# Shaping an antibody Fv against a UbiC-associated domain protein

The target is a UbiC transcription regulator-associated domain-containing protein from Clostridia.

Target sequence: MEREVQMRHMFEELTGYESRDVKLKMDGYPASPMQIVQAHMLREETVYMRDYILDERGNVKELCFHRVTNK

Starting Fv, numbered sequentially along each chain: VH: QVQLVQSGAEVKKPGASVKVSCKAFGYTFTRNDIHWVRQAPGQGLEWVGWIFPHSGTSNYAQKFQGRVTMTRDTSISTAYMELSRLRSDDTAVYYCARRNLFFLGADIWGQGTMVTVSS VL: DIQMTQSPSSVSASVGDRVTIACRASESIEKFLNWYQQRPGKAPQLLIYAASNLASGVPSRFSGSGSGTDFTLTINSLQPEDFATYYCQQYFNGGATFGGGTKLEIK

Here is the predicted structure of the unmutated complex.
């Protein structure tokens, strides 16, 4: 229940980025909001870092999720 | 009733293009990925690519890069797959499928569209 | 590209048998694995998602297990309606790859 609510909020957040023409990527590949949310739900020990790639004017152009693995 | 309805069978000559449609009913079209999967006669399933209808963001299997284009028209809840420079080994049933948000995978499949490529 | 290898390619079995189907990935896909059932002349249907979770309406005689590179689909007490082809599918790296399929035939 709480996890489902968190996942819906992430989905809406990511969809919002796309509405502002921000491209989403995960581990170097194009990704949909659904795929990114699903990856976060499945990965228990892996953490994703967010990298914001800016254009020449300082606006967010891409939001990239990169896997950080524990040793 | 949730369903995906595809366009009818196509017969094409080598070198032509085909565009298959996939119309969604009974769910919010823009919030769910659409995958395209093909199956040659007597063969296994082969993933072609996906599209997210809200943004039009897509990703294609490397085998199809440069020959496939996936688009959608959100006003009529329809996804499209266009495959160009057809050859005989593109003969297959082409399925569209909806991917569910909560880890259900591709839970709704279209009926399939037979594309036959012959001289 | 992640390669998915299924074994066996076919299996003959009787109603009531326990059947095990294997799927191996060429590199770790964690639990990003689905199983599909395809009856002759029909579109595939989702059976198992995230390696071990039953899709809605799937009988409990089906189970999935595995993580990383090695995955198994098990059917306990085979029923007549279970004679079909089974496919594994990975969705780890922005795409999807199916295994070659396992045809389950009645003995």
């Amino acid at each position: 229940m709480e996890r489902e609510v968190q996942m819906r909020h992430m989905f809406e957040e990511l969809t919002g980025y796309e509405s502002r023409d921000v491209k989403l990527k995960m581990d170097g590949y194009p990704a949909s909001p659904m795929q990114i949310v699903q990856a976060h739900m499945l990965r228990e020990e892996t953490v994703y870092m967010r990298d914001y790639i800016l254009d020449e004017r300082g606006n967010v152009k891409e939001l990239c999720f990169h896997r950080v693995t524990n040793k | 009733q949730v369903q995906l309805v595809q366009s009818g069978a196509e017969v094409k000559k080598p070198g032509a293009s085909v565009k298959v449609s996939c119309k969604a009913f009974g769910y919010t079209f823009t919030r769910n990925d659409i995958h395209w999967v093909r199956q040659a006669p007597g063969q296994g399933l082969e993933w072609v690519g996906w599209i997210f209808p809200h943004s039009g963001t897509s990703n294609y299997a490397q085998k199809f890069q440069g020959r496939v284009t996936m688009t959608r028209d959100t006003s009529i809840s329809t996804a499209y797959m266009e495959l160009s420079r057809l050859r005989s080994d593109d003969t297959a049933v082409y399925y569209c499928a909806r991917r569910n948000l909560f880890f259900l995978g591709a839970d709704i499949w279209g009926q399939g569209t037979m594309v036959t490529v012959s001289s | 590209d992640i390669q998915m290898t299924q074994s066996p390619s076919s299996v003959s079995a009787s109603v009531g048998d326990r059947v095990t189907i294997a799927c191996r990935a060429s590199e770790s896909i964690e639990k990003f694995l689905n199983w599909y059932q395809q009856r002759p002349g029909k579109a595939p249907q989702l059976l198992i998602y995230a390696a071990s979770n039953l899709a809605s309406g799937v009988p409990s005689r089906f189970s999935g297990s595995g993580s990383g590179t090695d995955f198994t689909l098990t059917i306990n007490s085979l029923q007549p309606e279970d004679f079909a082809t089974y496919y594994c599918q990975q969705y780890f790296n922005g795409g999807a790859t199916f295994g070659g399929g396992t045809k389950l035939e009645i003995k």

Every structure and change in binding described here is a prediction, and none has been measured.

## Round 1

Heavy-chain D33->Q with light-chain A50->E/F92->Q makes binding far less likely, by the model. In the starting design, our first reference, D33 hydrogen-bonds to target S32 and Q35, A50 grazes target L42, and F92 lies against target R43 and R67. The variant cannot be placed reliably, so the cause stays open.

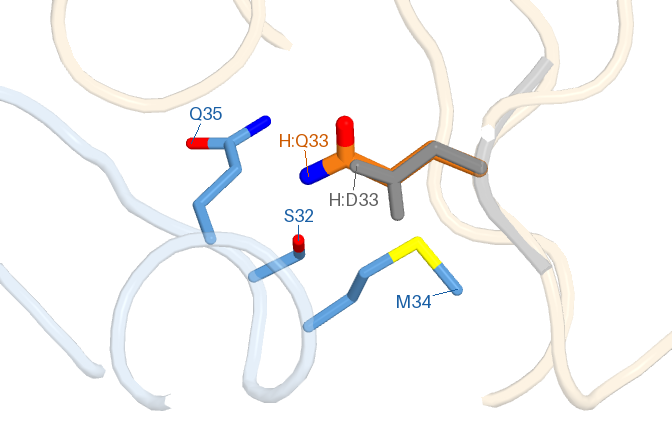
Heavy-chain D33->Q overlaid on the reference pose, with the old side chain gray, the new one orange, and target S32, M34 and Q35 blue. The close-ups each come from a single predicted structure, whose polar contacts are dashed; some don't hold up in repeat predictions, and the text doesn't count them.

## Round 2

With heavy-chain W50->I/F52->R/H54->Y, the model finds the Fv far less likely to bind. The original CDR-H2 rings cover target F11, T15 and the stretch from P30 to P33. No dependable pose emerges, but replacing two of them with nonaromatic side chains plausibly disrupts that packing.

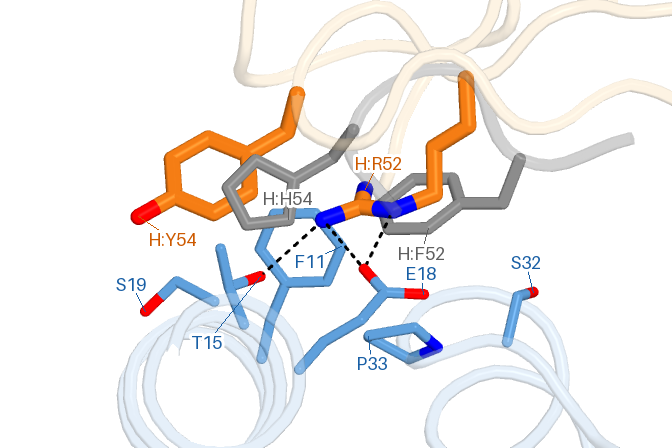
Heavy-chain F52->R/H54->Y beside target F11, T15, E18 and S19.

## Round 3

Heavy-chain F52->D/T57->V plus light-chain N93->Q lowers the modelled likelihood of binding. D52 gives up packing against target F11 and P33 and brings a negative charge near target E18, a likely penalty. Position 57 stays marginal, while light-chain 93 loses target Y29.

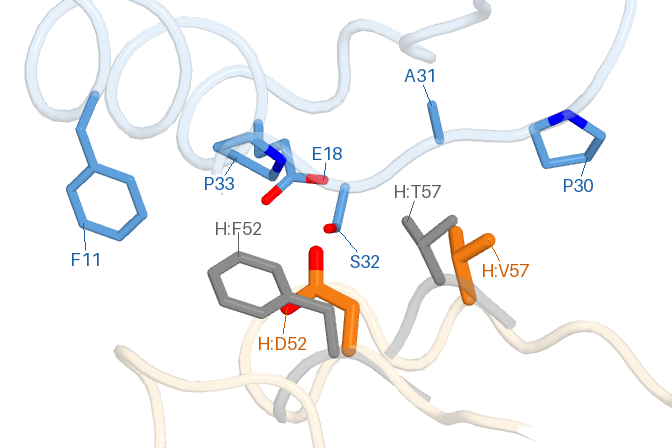
Heavy-chain F52->D/T57->V near target F11, E18, P30 and P33.

## Round 4

Heavy-chain L101->V with light-chain F32->Y is less likely to bind, by the model. The shorter valine keeps target M34 but loses V37, while the tyrosine adds hydrogen bonds to target A39 and R43. The contacts do not clearly explain the decline, and extra hydrogen bonds evidently guarantee no gain.

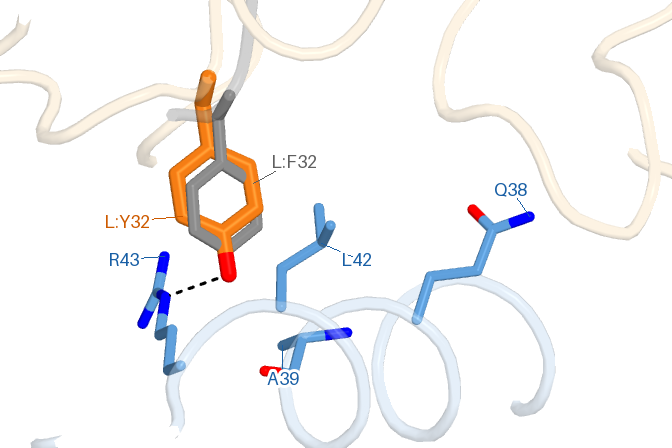
Light-chain F32->Y among target A39, L42 and R43.

## Round 5

Light-chain G94->I makes the Fv more likely to bind, by the model, and becomes the reference. The CDR-L3 glycine only brushes target Y29 and P30, whereas isoleucine rests against target A31 and its backbone hydrogen-bonds to target Q35. Filling this space apparently outweighs the heavy-chain contacts lost to target P30, Q35 and Q38.

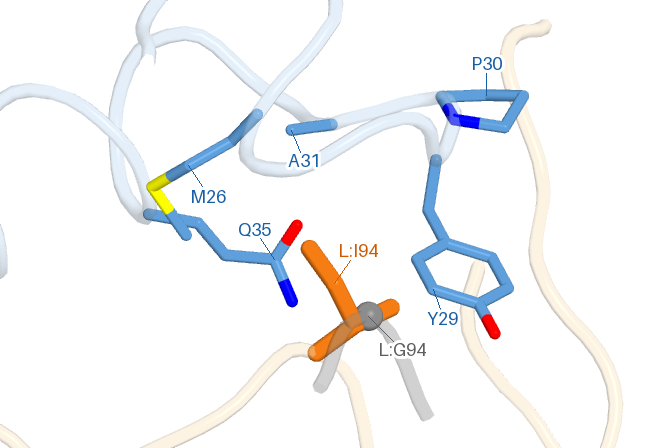
Light-chain G94->I beside target Y29, P30, A31 and Q35.

## Round 6

After heavy-chain F52->V/L101->H and light-chain E30->T, predicted binding is far less likely. In the reference, F52 and L101 both meet target F11, L101 also reaches target M7, M34 and V37, and E30 hydrogen-bonds to the target backbone. Polar histidine may suit that hydrophobic patch poorly, though there is no trustworthy pose to check.

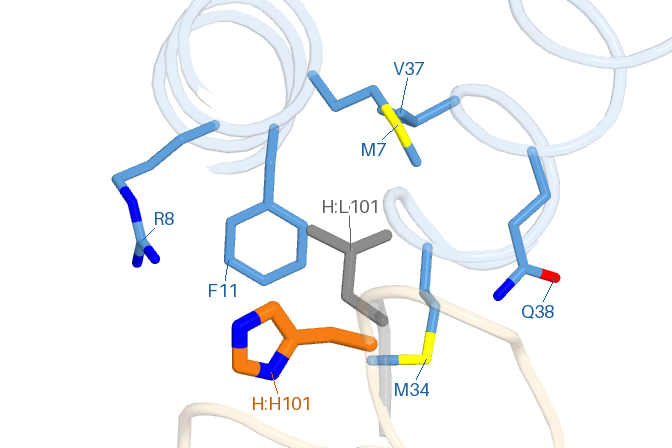
Heavy-chain L101->H overlaid on the reference pose near target M7, F11, M34 and V37.

## Round 7

Heavy-chain R31->M/T57->F leaves the design much less likely to bind in the model. Methionine cannot keep R31's salt bridge to target E12, and phenylalanine adds bulk where T57 hardly meets the target. The pose is uncertain, and either could be responsible.

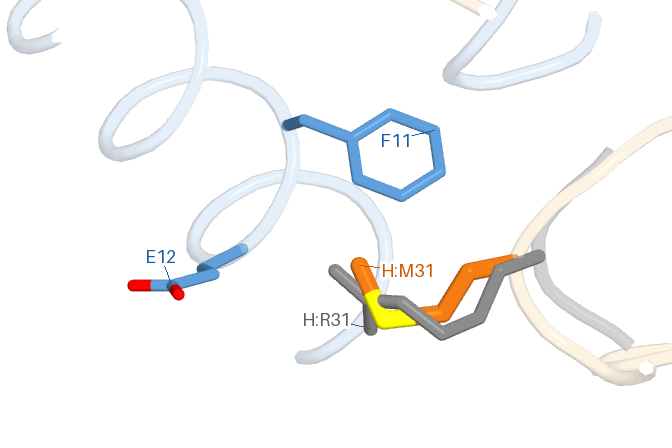
Heavy-chain R31->M beside target F11 and E12.

## Round 8

Heavy-chain F52->A sharply reduces the modelled chance of binding. The ring contacts target F11, T15, E18, S32 and P33, while alanine merely skims S32. Nearby heavy-chain H54 also loses its hydrogen bonds to target T15 and S19. This lone mutation suggests that F52 both fills the site and steadies its loop.

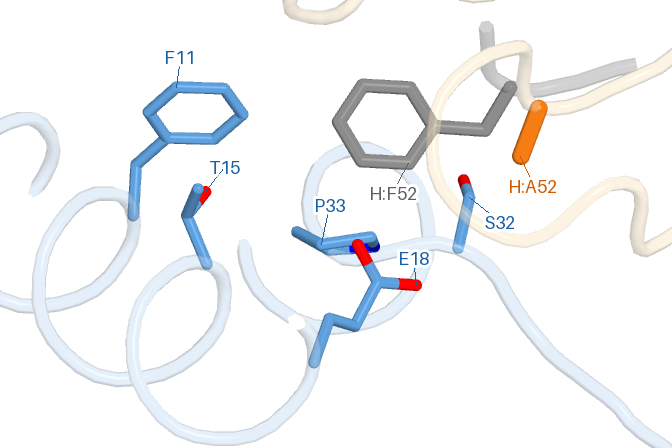
Heavy-chain F52->A among target F11, T15, E18, S32 and P33.

## Round 9

Light-chain F92->Y is about as likely to bind as the reference, by the model, and is not kept. Either ring lies against target R43 with the same backbone hydrogen bond, so the hydroxyl seems to add nothing.

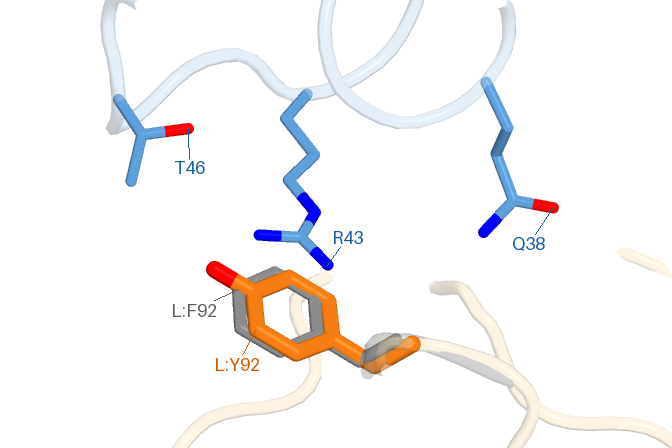
Light-chain F92->Y near target Q38, R43 and T46.

## Round 10

For heavy-chain R31->Y/F102->N with light-chain E30->K, the model makes binding far less likely. Y31 keeps target F11 but forfeits the salt bridge to E12, and N102 lets go of target E4 and R8. K30 replaces a like-charge approach with a salt bridge to target E45, but any benefit fails to rescue the combination.

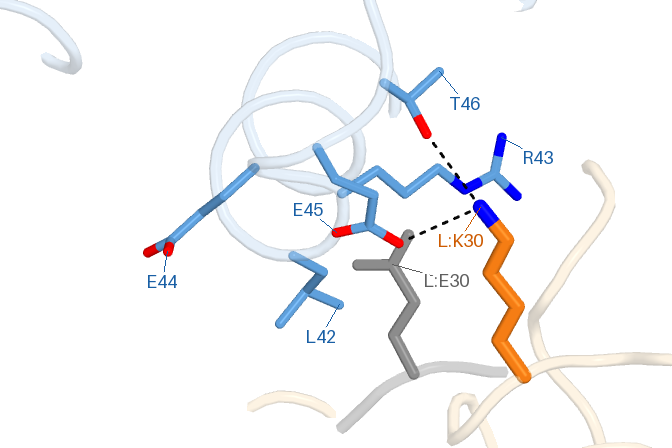
Light-chain E30->K beside target R43, E44, E45 and T46.

## Round 11

Heavy-chain R99->V/N100->S with light-chain N93->G is more likely to bind, by the model, and all three carry forward. Position 99 loses target M34 and Q38, while the other two stay peripheral. Elsewhere, heavy-chain L104 picks up target M34, and heavy-chain F102 picks up target M7. CDR-H3 may settle more comfortably, but these traded contacts do not fully explain the gain.

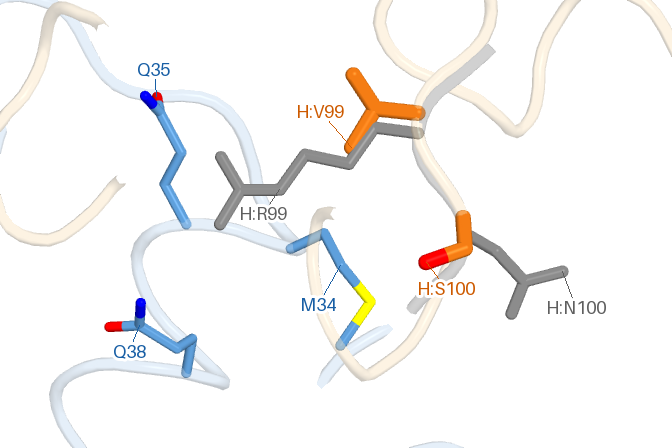
Heavy-chain R99->V/N100->S near target M34, Q35 and Q38.

## Round 12

Heavy-chain D33->T/F102->D is predicted to be far less likely to bind. In the reference, D33 hydrogen-bonds to target S32, and F102 lies along target E4, M7 and R8. The variant has no reliable placement, though a carboxylate at 102 could both sacrifice packing and repel target E4.

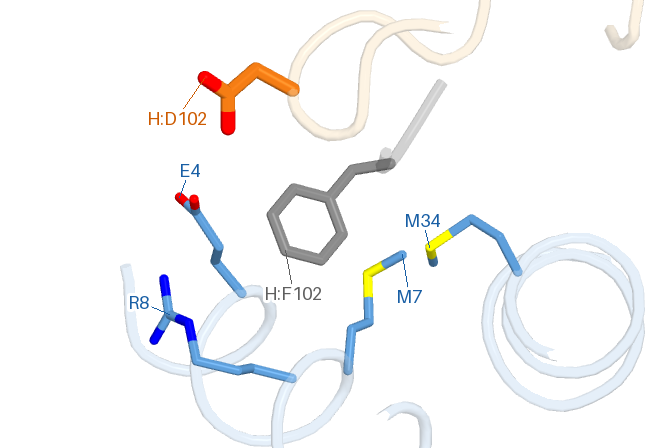
Heavy-chain F102->D overlaid on the reference pose near target E4, M7 and R8.

## Round 13

Light-chain I94->N/G95->F raises the modelled likelihood of binding and becomes the reference. Position 94 still touches target Y29 but loses its backbone hydrogen bond to target Q35, which heavy-chain D33 engages again. F95 now also meets target Y29, where glycine had no lasting contact. Aromatic packing is a plausible cause, although neither mutation is tested alone.

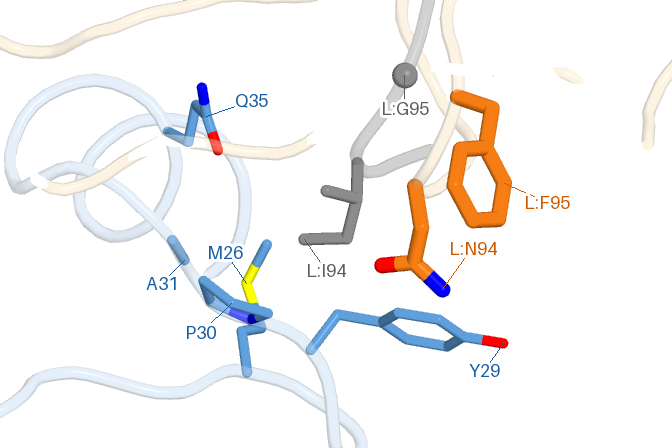
Light-chain I94->N/G95->F beside target Y29, P30 and Q35.

## Round 14

With heavy-chain D33->Q/H54->Q, binding becomes far less likely in the model. Q33 keeps the hydrogen bond to target S32 but loses the one to Q35. Q54 trades target S19 for E18 and stops packing against T15. These polar sites probably depend on side-chain length and shape.

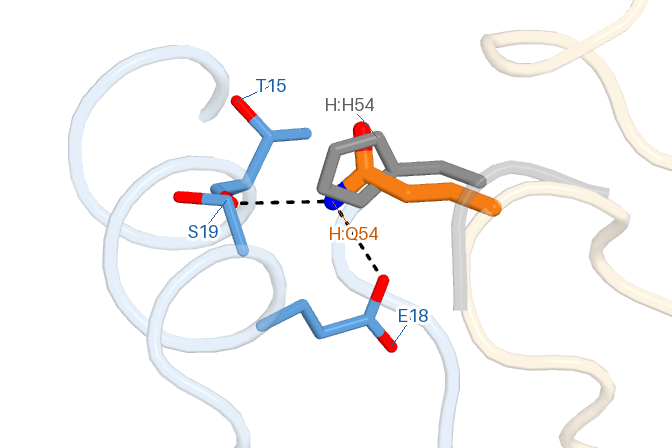
Heavy-chain H54->Q beside target T15, E18 and S19.

## Round 15

Heavy-chain S55->R/S100->I/L101->V leaves the predicted chance of binding essentially unchanged, so the reference stands. R55 exchanges a hydrogen bond to target E18 for a salt bridge to target D21, I100 remains peripheral, and V101 loses target F11. Gains and losses may cancel.

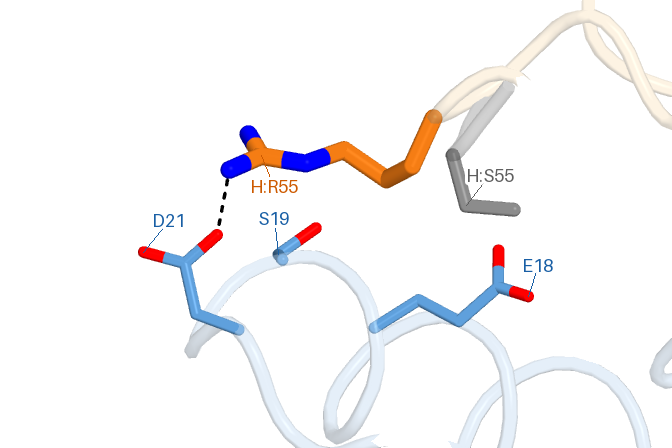
Heavy-chain S55->R near target E18, S19 and D21.

## Round 16

Heavy-chain R31->H/F52->L/F102->Y is far less likely to bind, by the model. Although these look conservative, they remove the arginine paired with target E12 and the ring between target F11 and P33, and alter the ring against target M7. Without a credible pose, their effects cannot be traced.

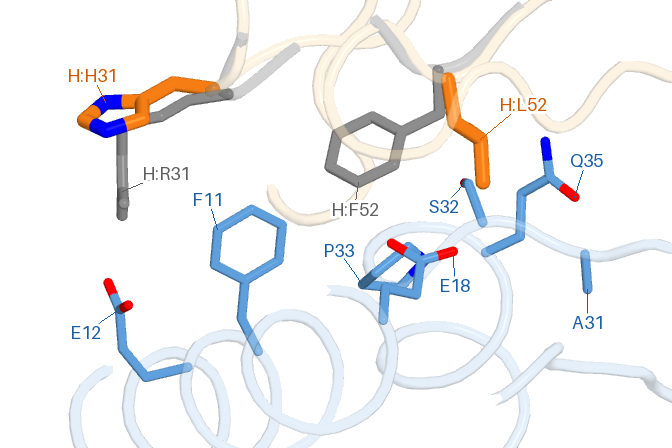
Heavy-chain R31->H/F52->L overlaid on the reference pose near target F11, E12, E18 and P33.

## What this target wants

The best design comes from round 13 and is far more likely to bind than the start, by the model, with a confidently predicted interface. It carries heavy-chain R99->V/N100->S and light-chain N93->G/G94->N/G95->F.

Final sequence: VH: QVQLVQSGAEVKKPGASVKVSCKAFGYTFTRNDIHWVRQAPGQGLEWVGWIFPHSGTSNYAQKFQGRVTMTRDTSISTAYMELSRLRSDDTAVYYCARVSLFFLGADIWGQGTMVTVSS VL: DIQMTQSPSSVSASVGDRVTIACRASESIEKFLNWYQQRPGKAPQLLIYAASNLASGVPSRFSGSGSGTDFTLTINSLQPEDFATYYCQQYFGNFATFGGGTKLEIK

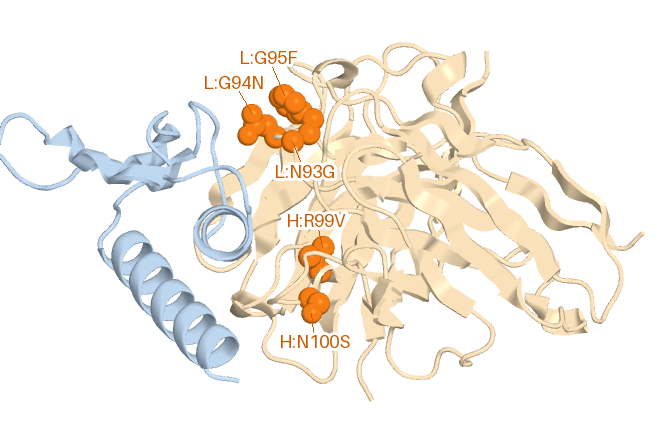
The final complex, with the target pale blue, the binder pale orange, and side chains that differ from the start as orange spheres.

The predictions most clearly favor keeping heavy-chain F52, whose ring bridges target F11 and P33, with heavy-chain W50 packing alongside. Evidence from combined mutations also supports heavy-chain R31 opposite target E12, the short D33 at target S32 and Q35, and H54 at target T15 and S19. Hydrophobic heavy-chain L101, F102 and L104 cover target M7, F11 and M34.

The predicted gains come from the CDR3 loops. They favor side chains larger than glycine at light-chain 94 and 95, near target Y29, and smaller residues at heavy-chain 99 and 100 together with light-chain 93. Against target R43, light-chain 92 accepts phenylalanine or tyrosine.

The predictions argue against shrinking heavy-chain 52 and, less directly, against charging it, lengthening heavy-chain 33, or making heavy-chain 102 small and polar. They give no support to trading established packing for a new hydrogen bond or salt bridge.